Side chain changes in a minibinder against an HD domain protein

The target is an HD domain-containing protein from Chloroflexota.

Target sequence: MGLFLPSGLPLVAKKRFTVHQRLRYRIEQFCKGLQASLRAPDERLAESVLSPVELALFRRMPLDARRHSLDVLRTLQREGDVPHPLAVAALLHDVGKAAAIEMGAYLGLWLRGPIVLLEALAPGLLKRLAAPRPARSLRYALYVQLHHAAIGAAWAQEAGCSELTCWLIAHHQDASANGDPERMALLARLRRADSEN

Starting minibinder: SDEQIADIKLLLTTIIAAAILAIFLMRLYERMKEEDEENGDDSPEARRRREIVFSFIRTTLNGIRDLIIDLIEAIRRYLNQ

Here is the predicted structure of the unmutated complex.
């Protein structure tokens, strides 16, 4: 998650902003988030790209994730030709996040406060607490948070997505990803579009 | 200094207000889900209404996370001058 100034400038250049200025920025971003949540995303683009099974998978994501994924694809389209496997990967790259929500969405909501506190105070402990066993538990919710790219890739494979699509989803946040030059170029395009949105 | 303490108090107060909002939204979400289940309403429109509230909850929790980070930074600056 990137830090931003009110003008969109990177926070790394000026860390001395006052508490009042940072709070104003937080409130503005909060209000913008609420406004965005009220607008329905125009999903006609996803309907034109995805098969019915893939579209059903896309719609399991929460509203903001669906909006983000559409914006990623639109960014890729503005940059140039988008091969079909890349277009599908752009639309589904965050789908693994739905696993945490569906397994224990409101239990996860009530645990979010403790997770935020733990993340602020002891970030390494989160990695130790994660457990892969599916359950309505904090440990599984942490596991999904850490591994959503792999979960999303598996779901995409079950939906019939191409191997290239699944690979792109699996590695969209993996800095050490390796592959032939064509795959790496597509991955770089996906990462750039993702970071811009 | 007195300005730094005022800043910390402001951050803490804002966090408390946001937590109250998050709890309200979480209870609203649970009520909406229960009502939809009682009525057998699994329509796209019912799901969309719940998704909007869920998005509000996530936005609020992310805001709380960021405010807690800001608070820790403000405390650290106060203690380390």
């Amino acid at each position: 998650m990137g830090l931003f100034l009110p003008s969109g400038l990177p926070l790394v250049a000026k860390k001395r902003f006052t508490v009042h200025q940072r709070l104003r920025y937080r409130i503005e971003q909060f209000c913008k988030g609420l406004q965005a949540s009220l607008r329905a995303p125009d999903e006609r683009l996803a309907e034109s790209v995805l098969s019915p099974v893939e579209l059903a998978l896309f719609r399991r994501m929460p509203l903001d994730a669906r909006r983000h994924s559409l914006d990623v694809l639109r960014t890729l389209q503005r940059e140039g030709d988008v091969p079909h496997p890349l277009a599908v990967a752009a639309l589904l790259h965050d789908v693994g996040k739905a696993a945490a929500i569906e397994m224990g969405a409101y239990l996860g909501l009530w645990l979010r406060g403790p997770i935020v506190l733990l993340e602020a105070l002891a970030p390494g402990l989160l990695k130790r607490l994660a457990a892969p066993r599916p359950a309505r538990s904090l440990r599984y919710a942490l596991y999904v948070q850490l591994h959503h790219a792999a979960i999303g890739a598996a779901w995409a494979q079950e939906a019939g997505c191409s191997e290239l699509t699944c690979w792109l989803i699996a590695h969209h946040q993996d800095a050490s990803a390796n592959g032939d030059p064509e795959r790496m170029a597509l991955l770089a395009r996906l990462r750039r579009a993702d970071s811009e949105n | 200094s007195d300005e730094q303490i005022a800043d910390i108090k402001l951050l803490l107060t804002t966090i408390i207000a946001a937590a109250i909002l998050a709890i309200f939204l979480m209870r609203l979400y649970e009520r909406m889900k229960e009502e939809d289940e009682e009525n057998g309403d699994d329509s796209p429109e019912a799901r969309r209404r719940r998704e909007i509230v869920f998005s509000f909850i996530r936005t609020t929790l992310n805001g709380i996370r960021d405010l807690i980070i800001d608070l820790i930074e403000a405390i650290r600056r106060y203690l380390n001058q």

All the structures and changes in binding described here come from computation, not measurement.

What does Glu51→Lys do in the binder's second helix, where the glutamate forms a salt bridge with target Arg66? The variant is a poorer predicted binder, so the start remains the working design. No reliable bound arrangement emerges, probably because a positive lysine turns attraction to the arginine into repulsion.

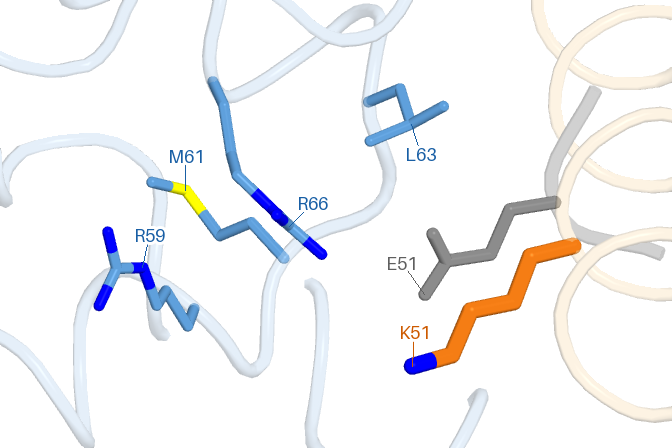
Glu51→Lys near target Arg66, with the old side chain in gray, the new one in orange and target residues in blue. In every panel, a dashed line is a polar contact in that particular model; a bond that most other predictions lack is treated as absent in the text.

How does Asp66→Ser fare, at a binder position that rests against target Arg26? The predicted effect is positive, and the mutation joins the working design. Serine still touches Arg26, while binder Arg27 gains a contact with target Trp110. These contacts do not readily explain why removing a negative charge beside an arginine helps.

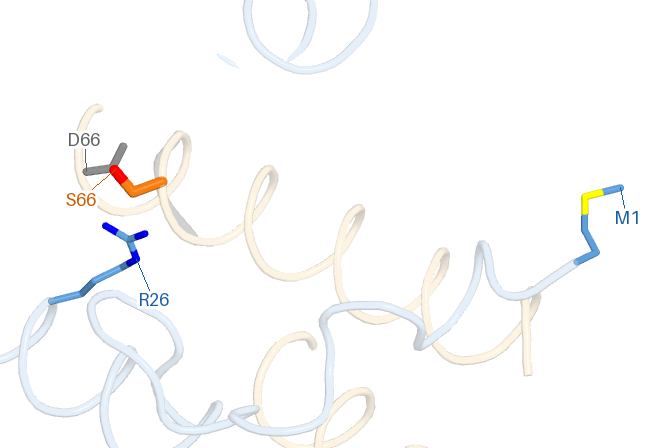
Asp66→Ser beside target Arg26.

Binder Leu67 only grazes target Leu23 and Arg26, so what comes of Leu67→Ser? This variant is expected to be a much weaker binder and is dropped. It cannot be placed on the target with confidence. The leucine may support the binder's own packing, or shield the interface from water, in a way that small, polar serine cannot.

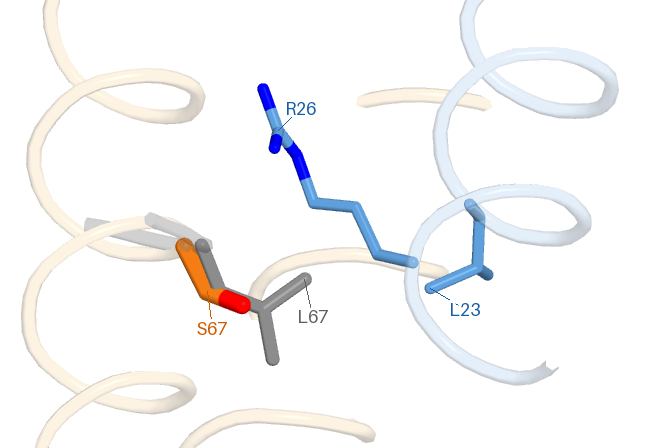
Leu67→Ser overlaid on the working design's pose, with target Leu23 and Arg26.

What about Leu67→Lys, which puts a longer side chain beside the same two target residues? The predicted effect is again strongly negative, with no dependable model of the complex, and leucine stays. Since both a short polar residue and a long charged one do badly, hydrophobic character seems to be what matters here.

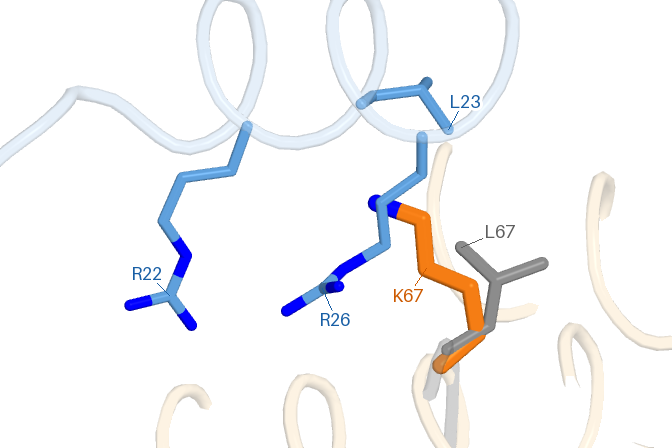
Leu67→Lys overlaid on the working design's pose, with target Arg22, Leu23 and Arg26.

Does Asn80→Tyr matter, near the binder's C-terminus, where the asparagine has no lasting contact with the target? Predicted binding is essentially unchanged, and the mutation is not kept. Tyrosine finds no regular partner either, so its ring presumably adds nothing to the interface.

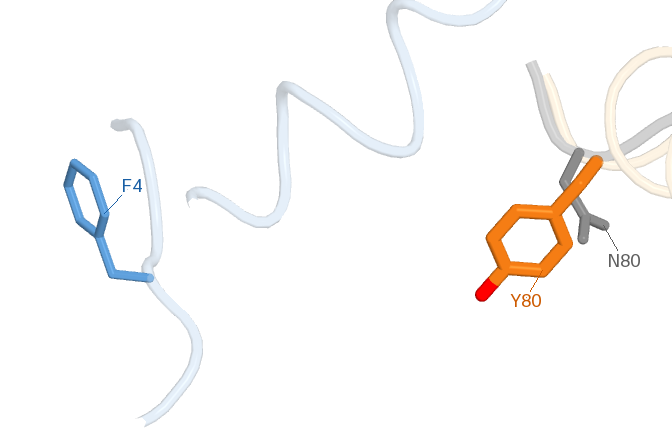
Asn80→Tyr, shown with target Phe4.

And Asn80→His, at the same unengaged position? The predicted effect is neutral, and asparagine remains. Histidine also makes no consistent contact, which suggests that this position lies outside the binding surface.

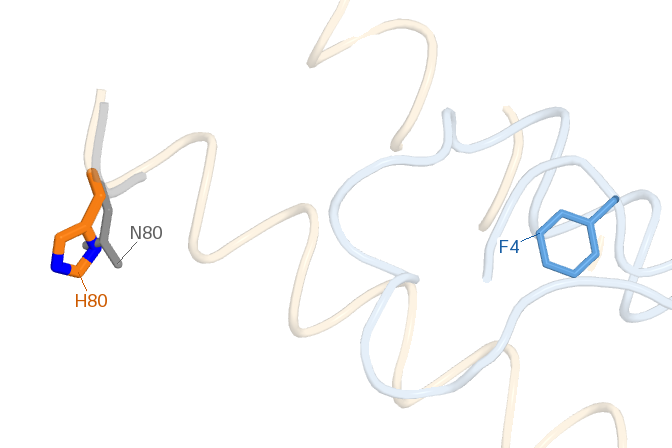
Asn80→His, shown with target Phe4.

Binder Arg65 lies against target Val116 and forms a salt bridge with target Glu119, so what follows from Arg65→Trp? The variant is a better predicted binder and becomes the working design. Tryptophan settles onto target Gly113, Pro114 and Leu117, a nonpolar patch that plausibly suits a broad, flat ring.

The binder also shifts on the target. Its Glu30 gains a hydrogen bond to target Tyr106 and a salt bridge with target Arg136, and its Arg47 gains a hydrogen bond to the backbone of target Arg59. Meanwhile, binder Ile23 and Arg27 lose touch with target Trp110, as does binder Met26 with target Leu109. The benefit may therefore reflect the new seating as well as the ring itself.

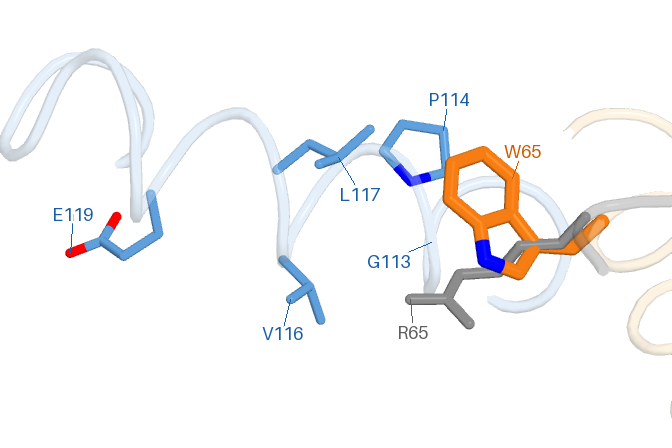
Arg65→Trp with target Gly113, Pro114, Val116, Leu117 and Glu119.

What happens with Thr60→Ile, where the binder's threonine just brushes target Phe30? The result is expected to be a weaker binder, so threonine is retained. Isoleucine does make fuller contact with Phe30, but binder Phe56 loses target Leu38, and binder Thr59 loses target Gly33 and Leu34. The extra bulk may prop this stretch of helix away from the target.

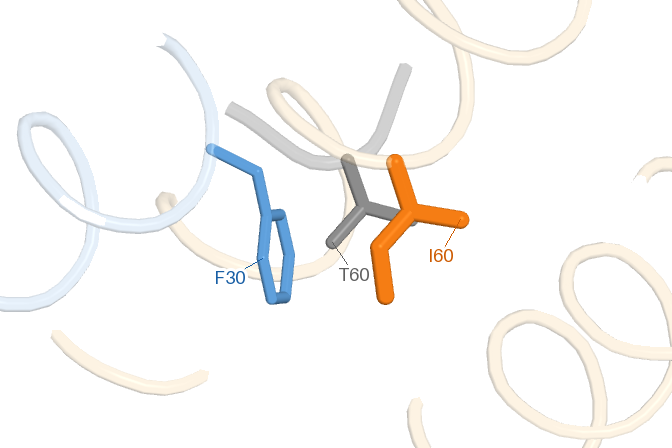
Thr60→Ile beside target Phe30.

Binder Leu61 now leans on target Trp110, so does Leu61→Ile make a difference? The variant is neither a better nor a poorer predicted binder, and leucine stays. Isoleucine meets the same tryptophan, which apparently accepts either shape of hydrophobic side chain.

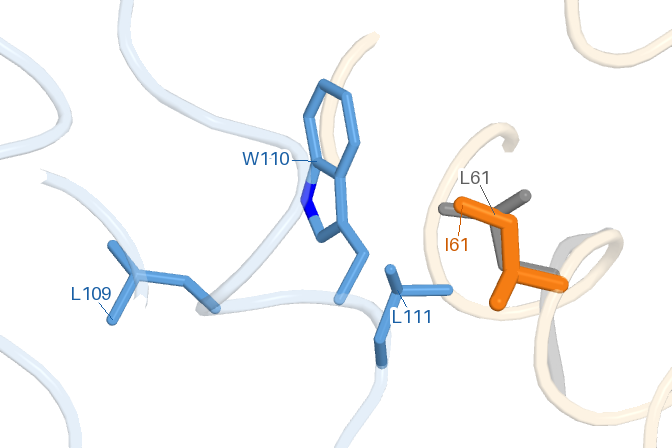
Leu61→Ile with target Leu109, Trp110 and Leu111.

How does the binder respond to Asp70→Arg, given that its aspartate forms salt bridges with target Arg22 and Arg26? It becomes a far poorer predicted binder, and the mutation is discarded. No convincing complex is found. The likely cause is that a bulky positive side chain now faces the arginines whose charge the aspartate helped to balance.

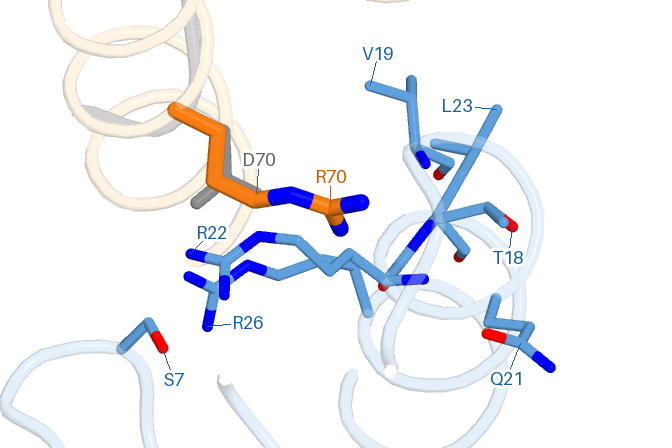
Asp70→Arg overlaid on the working design's pose, near target Arg22 and Arg26.

What is the effect of Thr59→Ser, which trims a methyl group from a binder residue nestled against target Phe30, Gly33 and Leu34? The predicted effect is large and negative, so threonine stays. Of those partners, serine keeps only Phe30. Elsewhere, binder Leu67 loses contact with target Arg26, and binder Arg58 picks up target Leu109. Glycine leaves a hollow on a helix surface, and threonine's methyl group may be what fills the one at Gly33.

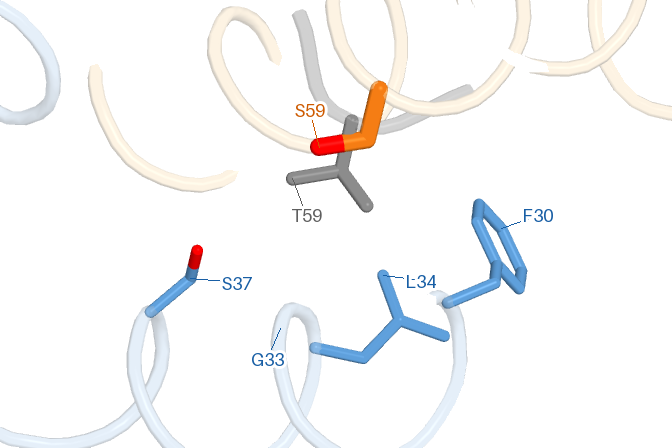
Thr59→Ser with target Phe30, Gly33, Leu34 and Ser37.

Over on the binder's first helix, what does Leu10→Thr do at a position touching target His20 and Leu23? Expected binding stays about level, and the mutation is not adopted. Threonine only skims Leu23, while binder Leu61 gains a contact with target Leu111. Close packing at position 10 appears to contribute little.

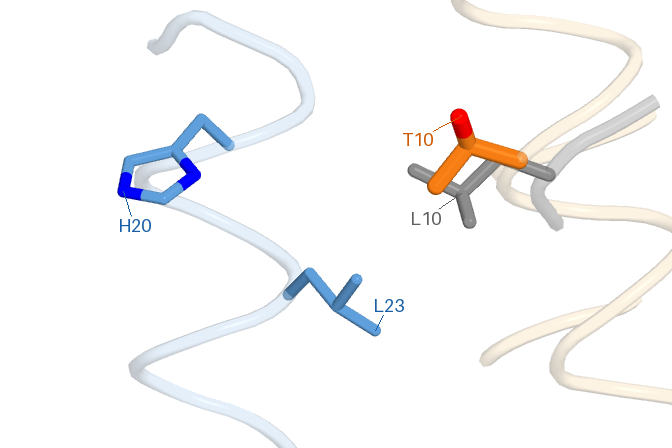
Leu10→Thr beside target His20 and Leu23.

Binder Arg58 lies against target Asp64 in a salt bridge and is also close to the positive target Arg112, so how does Arg58→Glu turn out? The variant is expected to be a much stronger binder and takes over as the working design. Glutamate forms a salt bridge with Arg112 while still touching Asp64, now a neighbor of like charge. Each residue thus has an attraction and a repulsion, and the outcome suggests that complementing Arg112 counts for more.

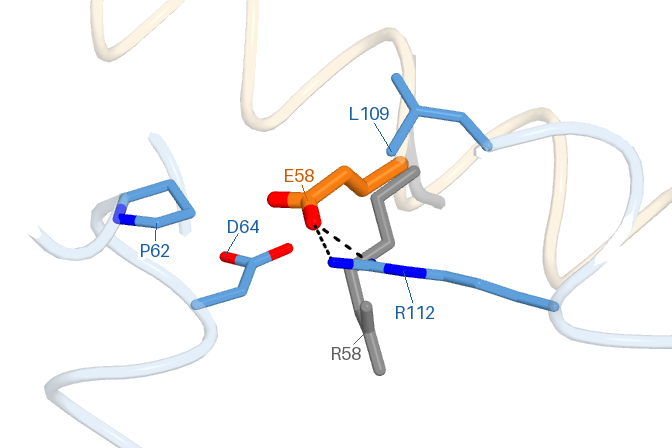
Arg58→Glu with target Asp64 and Arg112.

What comes of Arg47→Lys, where the binder's arginine hydrogen bonds to the backbone of target Arg59 and sits near the like charge of target Arg66? There is no appreciable predicted effect, and arginine is kept. Lysine preserves the backbone bond, which may explain the tie, and avoids the close approach to Arg66 without evident benefit.

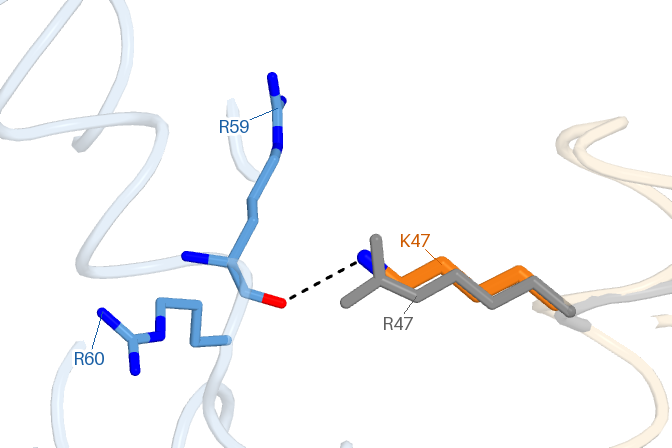
Arg47→Lys near target Arg59 and Arg60.

Does Arg47→Tyr, an uncharged replacement beside the same target Arg59 and Arg66, behave differently? It is a comparable predicted binder, so the working design stands. Tyrosine holds the bond to the Arg59 backbone and adds a hydrogen bond to Arg66. All three residues make that backbone contact, and their other differences seem unimportant.

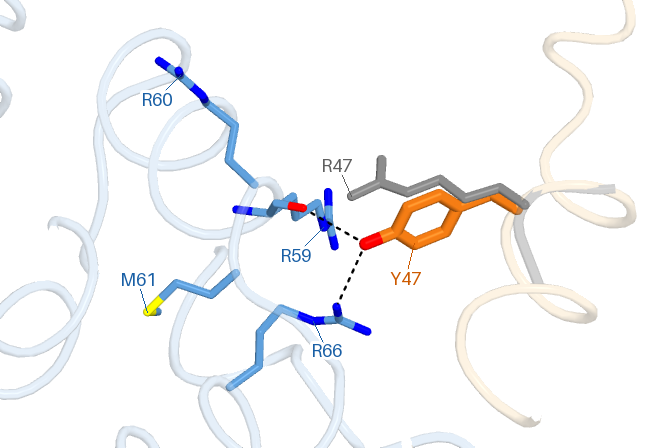
Arg47→Tyr near target Arg59 and Arg66.

What does Phe56→Lys do where the binder's ring lies across target Leu34, Ser37 and Leu38? The variant is a much poorer predicted binder and is set aside. Its position on the target is uncertain, probably because a flexible, charged side chain is a poor substitute for a ring against the leucines.

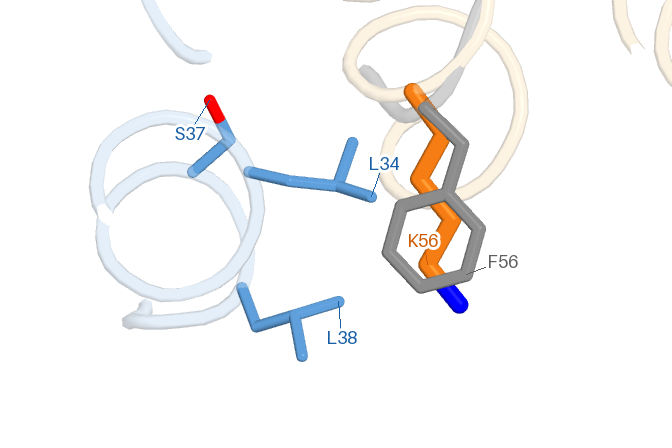
Phe56→Lys with target Leu34, Ser37 and Leu38.

The best design overall carries Asp66→Ser, Arg65→Trp and Arg58→Glu. It is a far better predicted binder than the start, and its interface is modelled with confidence.

Final sequence: SDEQIADIKLLLTTIIAAAILAIFLMRLYERMKEEDEENGDDSPEARRRREIVFSFIETTLNGIWSLIIDLIEAIRRYLNQ

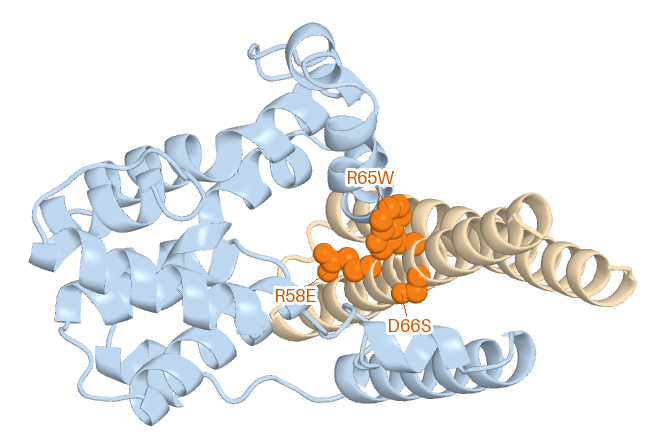
The final complex, with the target in pale blue, the binder in pale orange and the side chains that differ from the start as orange spheres.

Against this target, the predictions favor a binder whose second helix presents acidic side chains to the target's arginines: Glu51 to Arg66, Glu58 to Arg112, and Asp70 to Arg22 and Arg26. Among those charges they favor closely fitted packing, with binder Phe56 on target Leu34 and Leu38, Thr59 over target Gly33, and Trp65 on the patch around target Pro114. On the binder, hydrophobic Leu67 matters more than its modest contacts suggest, and serine is preferred to aspartate at 66. Positions 10, 47, 61 and 80 tolerate the replacements tried.

The predictions argue against a positive charge at binder positions 51, 58 or 70, lysine at 56, polar or charged residues at 67, shrinking Thr59 to serine, and enlarging Thr60 to isoleucine.